Minibinder variants against a TopBP1 BRCT domain

A tyrosine, set on a helix between acidic residues and a run of leucines, marked the site examined here. It belonged to the target, a BRCT domain of Xenopus laevis DNA topoisomerase 2-binding protein 1-A. Every structure and binding outcome below came from computation, with nothing measured by experiment.

The target sequence was: EGSTPLRECVLSVSQFMGAERDSLVYLAGLLGAKVQEFFVRKANPKKGMFASTHLVLKDAEGSKYEAAKKWNLPAVTMNWLLQCARTGRKADEDSYLV

The starting minibinder, 83 residues long, was: SKEKEEGERAYRKLRDAVELGKKDPKKYRKKFNKDEGIDYTPEVAATLFKIQISVLKKIKKGASKKTITQMLISALVELLEKV

A model of the two together, with the target as the first chain:
């Protein structure tokens, strides 16, 4: 369906630049996700930060990836987001892990 | 609502891009490439502009926000698969 399947998701997008990154961020917003620059474990209301639920990245490397592993949060490729968009439903993260 | 705010932001961004593209196509492509951070080919830039015009026309005809959102989602998926 064309609802907001990612309304409860808070994404950090890493390792993408330019139009690719902006398109991913825009697409995520259309699906209902919050996208924030920082990848954080706990919400910080004074700074307007929500606890992250997903990391979207290209390669299994970098400090955000290591944090995702430490916090047991899914680190997925952009194909996860594309599949969510195609179906209108939140795709299984385990099929898209980096 | 969050969906209403997202739709209004998308409309304003689209309206501004279409207005620029109508007034000065070369300036539109230059600004679009600069804002996107990638040097899109003229073919890709023209495709994106046609999509933007089509969406704006649907908005002016009173298409629902859900319909417009689905058009944008489909266009973005297609773009991301090519880039």
């Amino acid at each position: 369906e064309g609802s907001t399947p990612l309304r409860e998701c808070v994404l950090s997008v890493s390792q993408f630049m330019g139009a690719e990154r902006d398109s991913l961020v825009y697409l995520a917003g259309l699906l209902g996700a919050k996208v924030q620059e920082f990848f954080v474990r706990k919400a910080n209301p004074k700074k307007g930060m929500f606890a992250s639920t997903h990391l979207v990245l290209k390669d299994a490397e970098g400090s955000k990836y290591e944090a995702a592993k430490k916090w047991n949060l899914p680190a997925v490729t952009m194909n996860w987001l594309l599949q969510c968009a195609r179906t209108g439903r939140k795709a299984d993260e385990d099929s898209y892990l980096v | 609502s969050k969906e209403k705010e997202e739709g209004e932001r998308a409309y304003r961004k689209l309206r501004d891009a279409v207005e620029l593209g109508k007034k000065d196509p070369k300036k539109y492509r230059k600004k679009f490439n600069k804002d996107e951070g990638i040097d899109y080919t003229p073919e890709v830039a023209a495709t994106l502009f046609k999509i933007q015009i089509s969406v704006l026309k649907k908005i002016k005809k009173g298409a629902s926000k859900k319909t417009i959102t689905q058009m944008l989602i489909s266009a973005l998926v297609e773009l991301l698969e090519k880039v």

Each trial made substitutions in the binder and was compared with the best design so far. The starting design could not be placed reliably on the target, so its contacts were unknown.

Trial 1 made Leu76Ala/Leu80Lys, replacing two leucines in the binder's fourth helix. Predicted binding was weaker, and the pair was dropped. The variant had no reliable placement either, so contacts could not explain the result, although losing hydrophobic surface may have mattered.

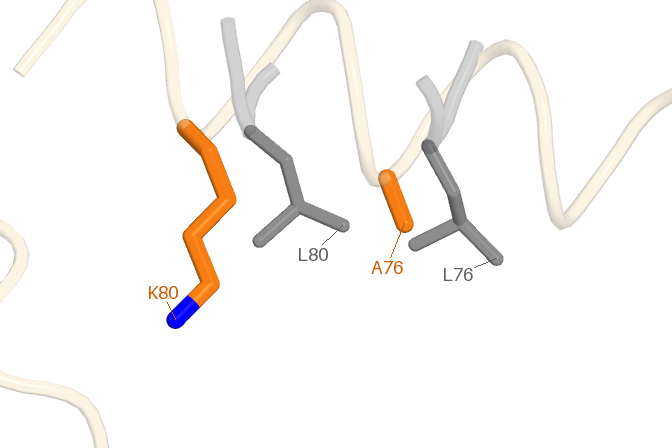
Leu76Ala/Leu80Lys, with the old binder laid onto the new pose, old side chains gray and new ones orange; target residues, blue in close-ups, were too distant to draw. Throughout, dashed lines are the polar contacts of just the one model drawn; the text goes by what most predictions agree on, which may be fewer bonds.

Trial 2 put Lys66Gln/Val77Phe into the same helix, again at positions with no known partners. Computed binding went down, and the starting design stayed. The complex remained uncertain, leaving no structural reason to blame either substitution.

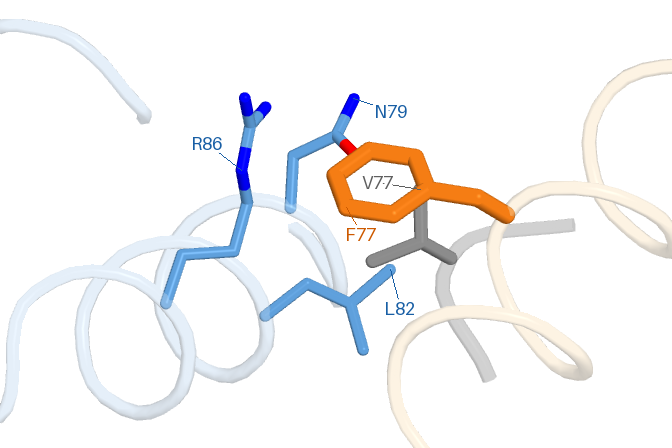
Val77Phe near target Asn79, Leu82 and Arg86, with the old binder laid onto the new pose.

Trial 3 tested Leu79Tyr, at another fourth-helix leucine whose contacts were unknown. This variant was predicted to bind more tightly and became the best design so far. It now had a credible position on the target, with Tyr79 resting against target Ser23. An aromatic ring with a polar tip may have suited this partly polar surface better than leucine did.

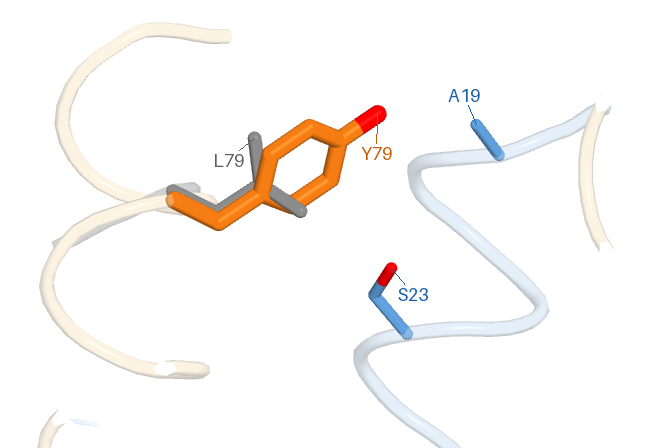
Leu79Tyr beside target Ala19 and Ser23.

Trial 4 changed the next residue with Leu80Arg. The leucine had nestled among target Glu20, Ser23, Leu24, Met78 and Leu82. The substitution was expected to reduce affinity and was discarded. The binder could no longer be placed with confidence, probably because a long, charged side chain fitted poorly against the target's leucines and methionine.

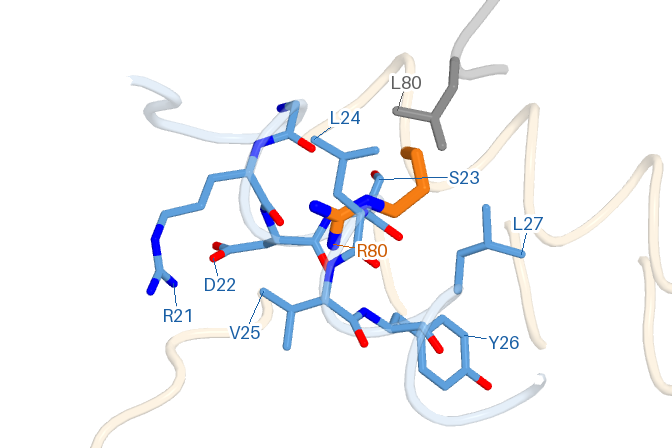
Leu80Arg laid onto the earlier pose, beside the target stretch from Glu20 to Leu27.

Trial 5 made Glu6His in the first helix, where the glutamate had no lasting contact with the target. Predicted binding was about the same, so Glu6 stayed. Histidine found no steady partner either, which suggested a position outside the interface.

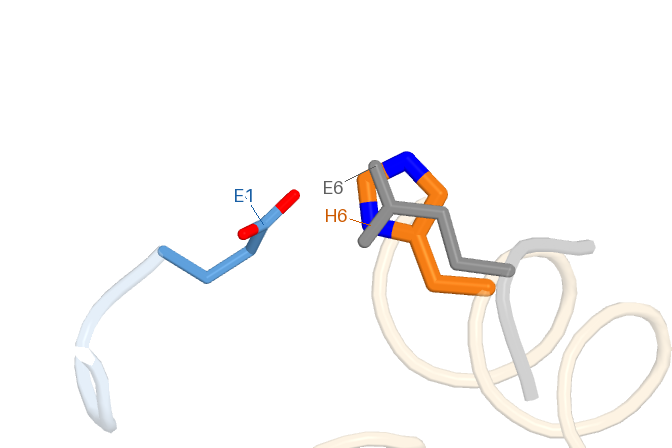
Glu6His with target Glu1.

Trial 6 reversed the charge of that unengaged glutamate with Glu6Lys. Computed binding hardly moved, and the substitution was not kept. Lysine also failed to engage the target. With three different side chains performing alike, charge here seemed to matter little.

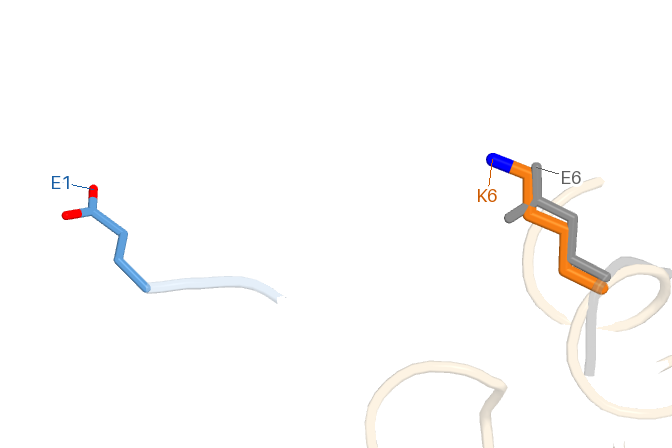
Glu6Lys with target Glu1.

Trial 7 combined Glu36Val/Val44Gly, in the second and third helices. Binder Glu36 had grazed target Tyr26, while Val44 had pressed against target Ala19 and Asp22. Predicted binding was much stronger, and both substitutions were carried forward. The new residues themselves made only faint contacts, Val36 with target Val25 and Gly44 with target Ala19 and Asp22.

The binder loop between them, however, changed its contacts. Its Ile38 moved from target Val25 to Val35, while its Tyr40 settled against target Val25 and gained a hydrogen bond to the backbone of target Tyr26. Removing bulk, or removing a negative charge near an acidic surface, may have let the loop seat better. Neither substitution was tested alone, so the credit belonged to the pair.

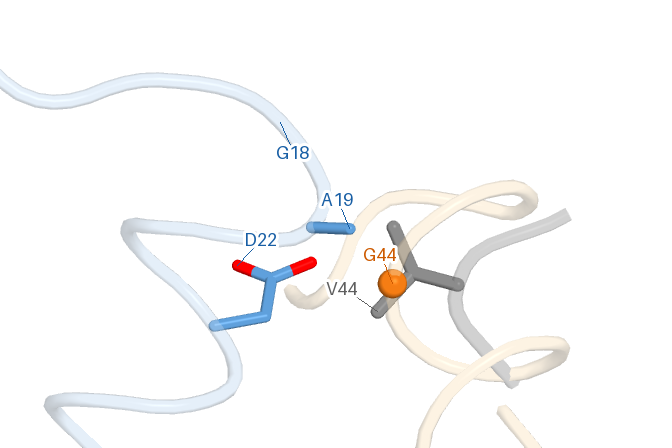
Val44Gly beside target Gly18, Ala19 and Asp22.

Trial 8 returned to the fourth helix with Leu76Ile/Glu81Lys. Leu76 had lain against target Ser23, Tyr26 and Leu27, and Glu81 had formed a salt bridge with target Arg86. Expected affinity was essentially unchanged, and the pair was set aside. Ile76 kept the same partners, whereas Lys81 had no steady one. The salt bridge may have been worth little, as is common when water competes for the charges.

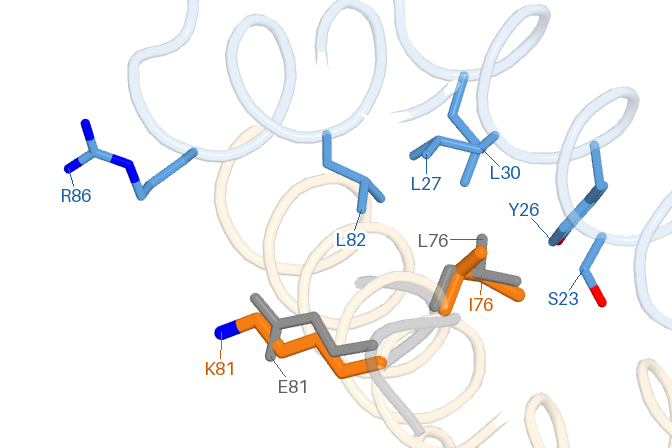
Leu76Ile/Glu81Lys with target residues including Ser23, Tyr26, Leu27 and Arg86.

Trial 9 tested Val36Ile/Ile73Ser. Binder Val36 had brushed target Val25, and Ile73, in the fourth helix, had covered target Leu27, Leu30, Leu31 and Ala85. Computed binding stayed about level, and neither substitution was retained. Ile36 lightly touched target Arg21, Val25, Val35, Gln36 and Glu37. Ser73 only skimmed target Leu27, Leu30 and Ala85, while binder Val77 gained contact with target Arg86. Small gains may have offset the loss of hydrophobic packing.

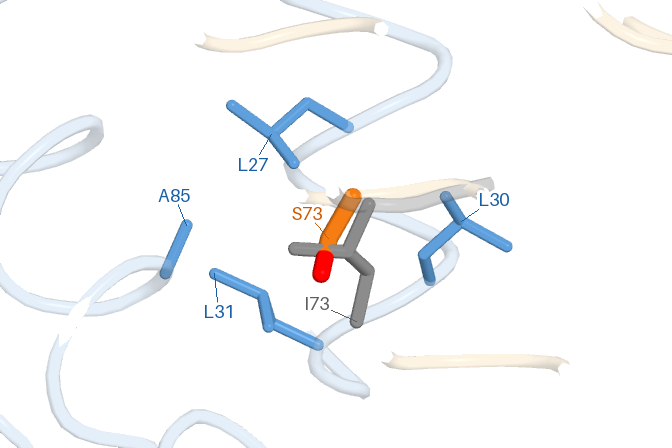
Ile73Ser facing target Leu27, Leu30, Leu31 and Ala85.

Trial 10 made Val77Phe alone. The valine had been in glancing contact with target Leu27, Leu82, Ala85 and Arg86. The variant was predicted to bind about as tightly, so valine remained. The ring packed against target Leu82 and Arg86, and binder Leu80 added contacts with target Leu27 and Met78, but binder Glu81 lost its salt bridge. The extra bulk apparently exchanged one set of interactions for another of similar value.

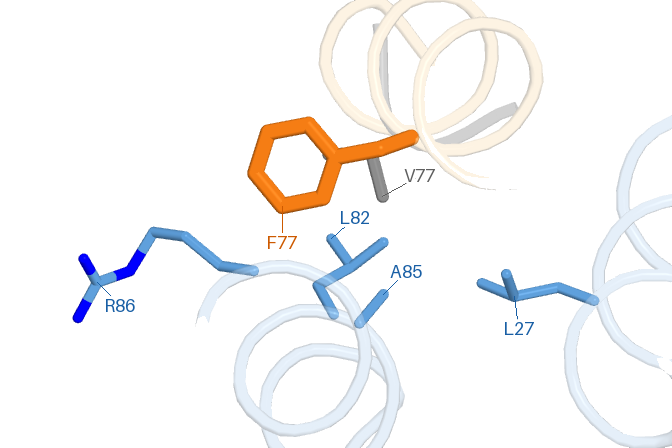
Val77Phe among target Leu27, Leu82, Ala85 and Arg86.

Trial 11 introduced Thr41Arg/Leu48Ile. In the binder's loop, Thr41 had hydrogen-bonded to target Asp22 through both backbone and side chain, while Leu48, in the third helix, had leaned on target Tyr26. Predicted binding was little changed, and the pair was not adopted. Arg41 kept only the backbone bond, forming no salt bridge despite its charge. Ile48 reached target Asp22 as well as Tyr26, so a loss and a gain may have cancelled.

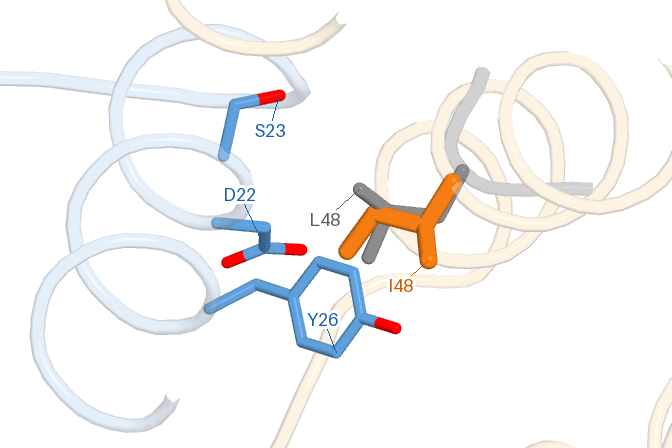
Leu48Ile beside target Asp22, Ser23 and Tyr26.

Trial 12 made Tyr40Lys/Gly44His. Tyr40 had packed against target Asp22 and Val25 and hydrogen-bonded to the backbone of target Asp22 and Tyr26. Gly44 had just reached target Ala19 and Asp22. The variant was expected to be a weaker binder and was rejected. Lys40 merely grazed target Glu37, and His44 brushed target Asp22. Binder Thr41 lost both hydrogen bonds, and binder Ile38 regained contact with target Val25. The loop seemed to have been unseated, whether by losing the ring, crowding position 44, or both.

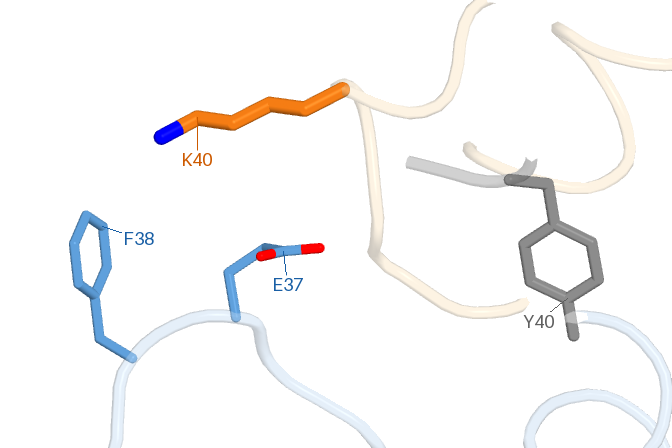
Tyr40Lys near target Glu37 and Phe38, with the old binder laid onto the new pose.

Trial 13 tested Leu80Arg in the design that now carried Val36 and Gly44. Here the leucine had touched target Glu20, Ser23, Leu24 and Leu82. Computed binding went down sharply, and leucine was kept. Once again no dependable complex emerged, suggesting that the added loop contacts could not compensate for a charge in this hydrophobic spot.

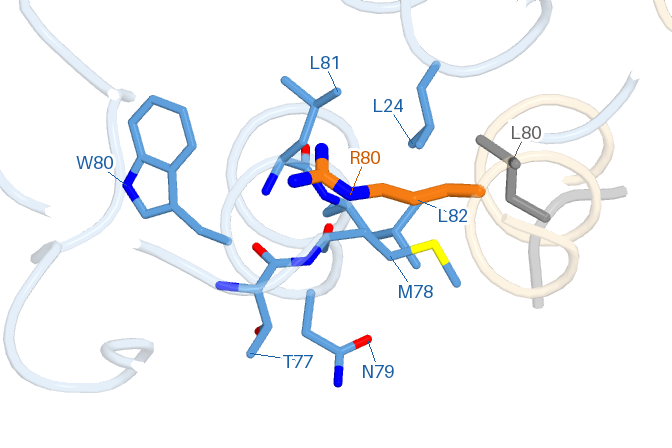
Leu80Arg laid onto the earlier pose, near target residues including Leu24, Met78 and Leu82.

Trial 14 combined Leu48Ile/Val83Leu. Leu48 had rested on target Tyr26, and Val83, at the binder's C-terminus, on target Glu20. The pair was expected to enhance affinity, giving a new best design so far. Ile48 contacted target Asp22 and Tyr26, Leu83 stayed on target Glu20, and binder Leu80 picked up target Met78. The longer terminal side chain may have helped seat the end of the fourth helix. Leu48Ile had brought no net gain alongside Thr41Arg, but neither trial isolated its contribution.

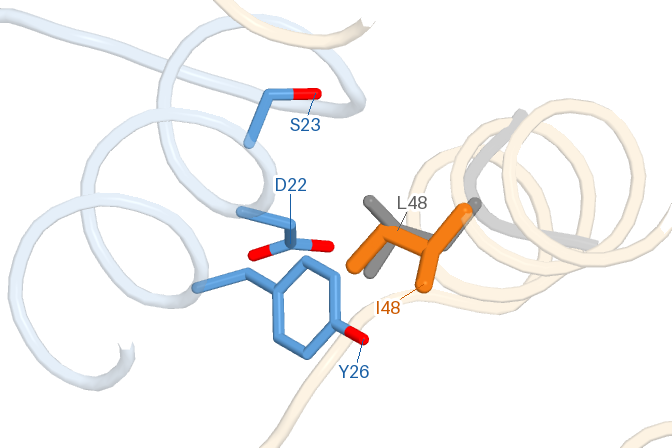
Leu48Ile with target Asp22, Ser23 and Tyr26.

Trial 15 made Leu80Gly, removing a side chain that had sat among target Glu20, Ser23, Leu24, Met78 and Leu82. The variant was predicted to bind far more weakly and was dropped. Its position on the target became uncertain. Since glycine added neither charge nor bulk, the leucine's own packing was probably important, although glycine may also have destabilized the helix.

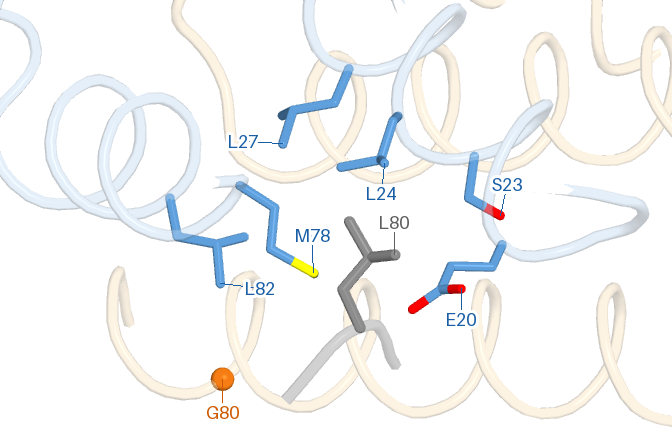
Leu80Gly laid onto the earlier pose, among target Glu20, Ser23, Leu24, Leu27, Met78 and Leu82.

Trial 16 tested Val77Ala/Leu80Gln. Val77 had lain against target Leu82, which Leu80 also touched along with target Glu20, Ser23, Leu24 and Met78. Predicted binding was much weaker, and the pair was discarded. No trustworthy placement remained. Glutamine is close to leucine in size but polar, so the result fitted a need for hydrophobic packing at position 80, though shortening Val77 could have contributed.

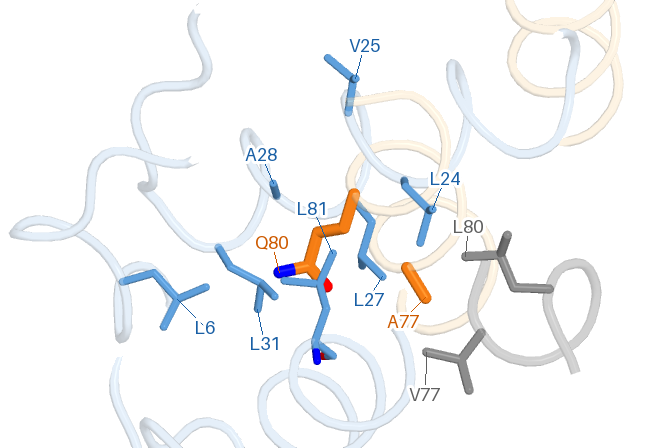
Val77Ala/Leu80Gln laid onto the earlier pose, near target residues including Leu24, Leu27 and Leu31.

Trial 17 made Lys66Tyr, early in the fourth helix, where the lysine had scarcely reached target Glu1. Computed binding was about the same, and lysine stayed. Tyr66 lay against target Ser3, and binder Glu43 gained contact with target Ala19. These contacts were probably too peripheral to add much.

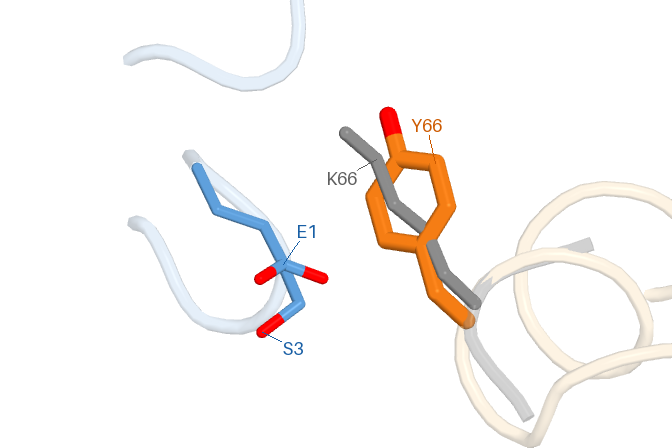
Lys66Tyr beside target Glu1 and Ser3.

The best design overall came from trial 14 and carried Glu36Val/Val44Gly/Leu48Ile/Leu79Tyr/Val83Leu. It had a confidently modelled interface and was predicted to bind far more tightly than the start.

Its sequence was: SKEKEEGERAYRKLRDAVELGKKDPKKYRKKFNKDVGIDYTPEGAATIFKIQISVLKKIKKGASKKTITQMLISALVEYLEKL

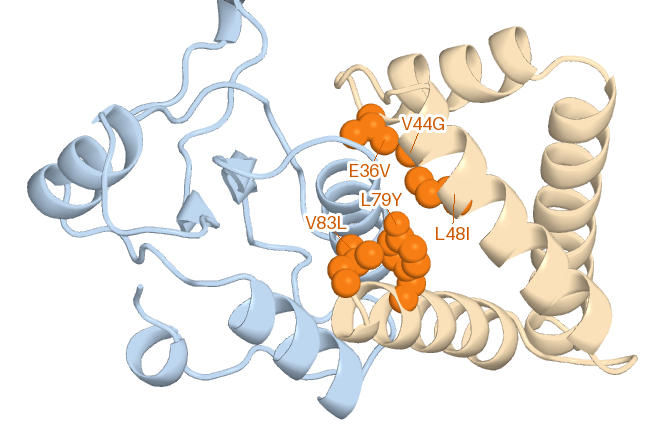
The whole final complex, with the target pale blue, the binder pale orange and side chains that differed from the start shown as orange spheres.

Taken together, the predictions favored a binder that laid a hydrophobic helix face along the target's leucine-rich surface. Binder Leu80 was the clearest requirement, reaching target Leu24, Met78 and Leu82. Binder Leu72, Ile73, Leu76 and Val77 extended that face across target Tyr26, Leu27, Leu30, Leu82 and Ala85, with some tolerance for change at positions 73, 76 and 77. Tyrosine was preferred to leucine at binder position 79, against target Ser23.

The predictions also favored a loop held close to target Asp22, with an aromatic, hydrogen-bonding Tyr40 flanked by Ile38 and Thr41 in the binder. Valine at binder position 36 and glycine at 44 were favored as a pair, as were isoleucine at 48 and leucine at 83. Target Tyr26 linked the two regions, meeting binder Tyr40, Ile48 and Leu76 and hydrogen-bonding with binder Gln52. Changes of charge at binder positions 6, 66 and 81 offered no evident benefit. The choices to avoid, by these predictions, were lysine at 40 together with histidine at 44 and, above all, a charged, polar or missing side chain at binder position 80.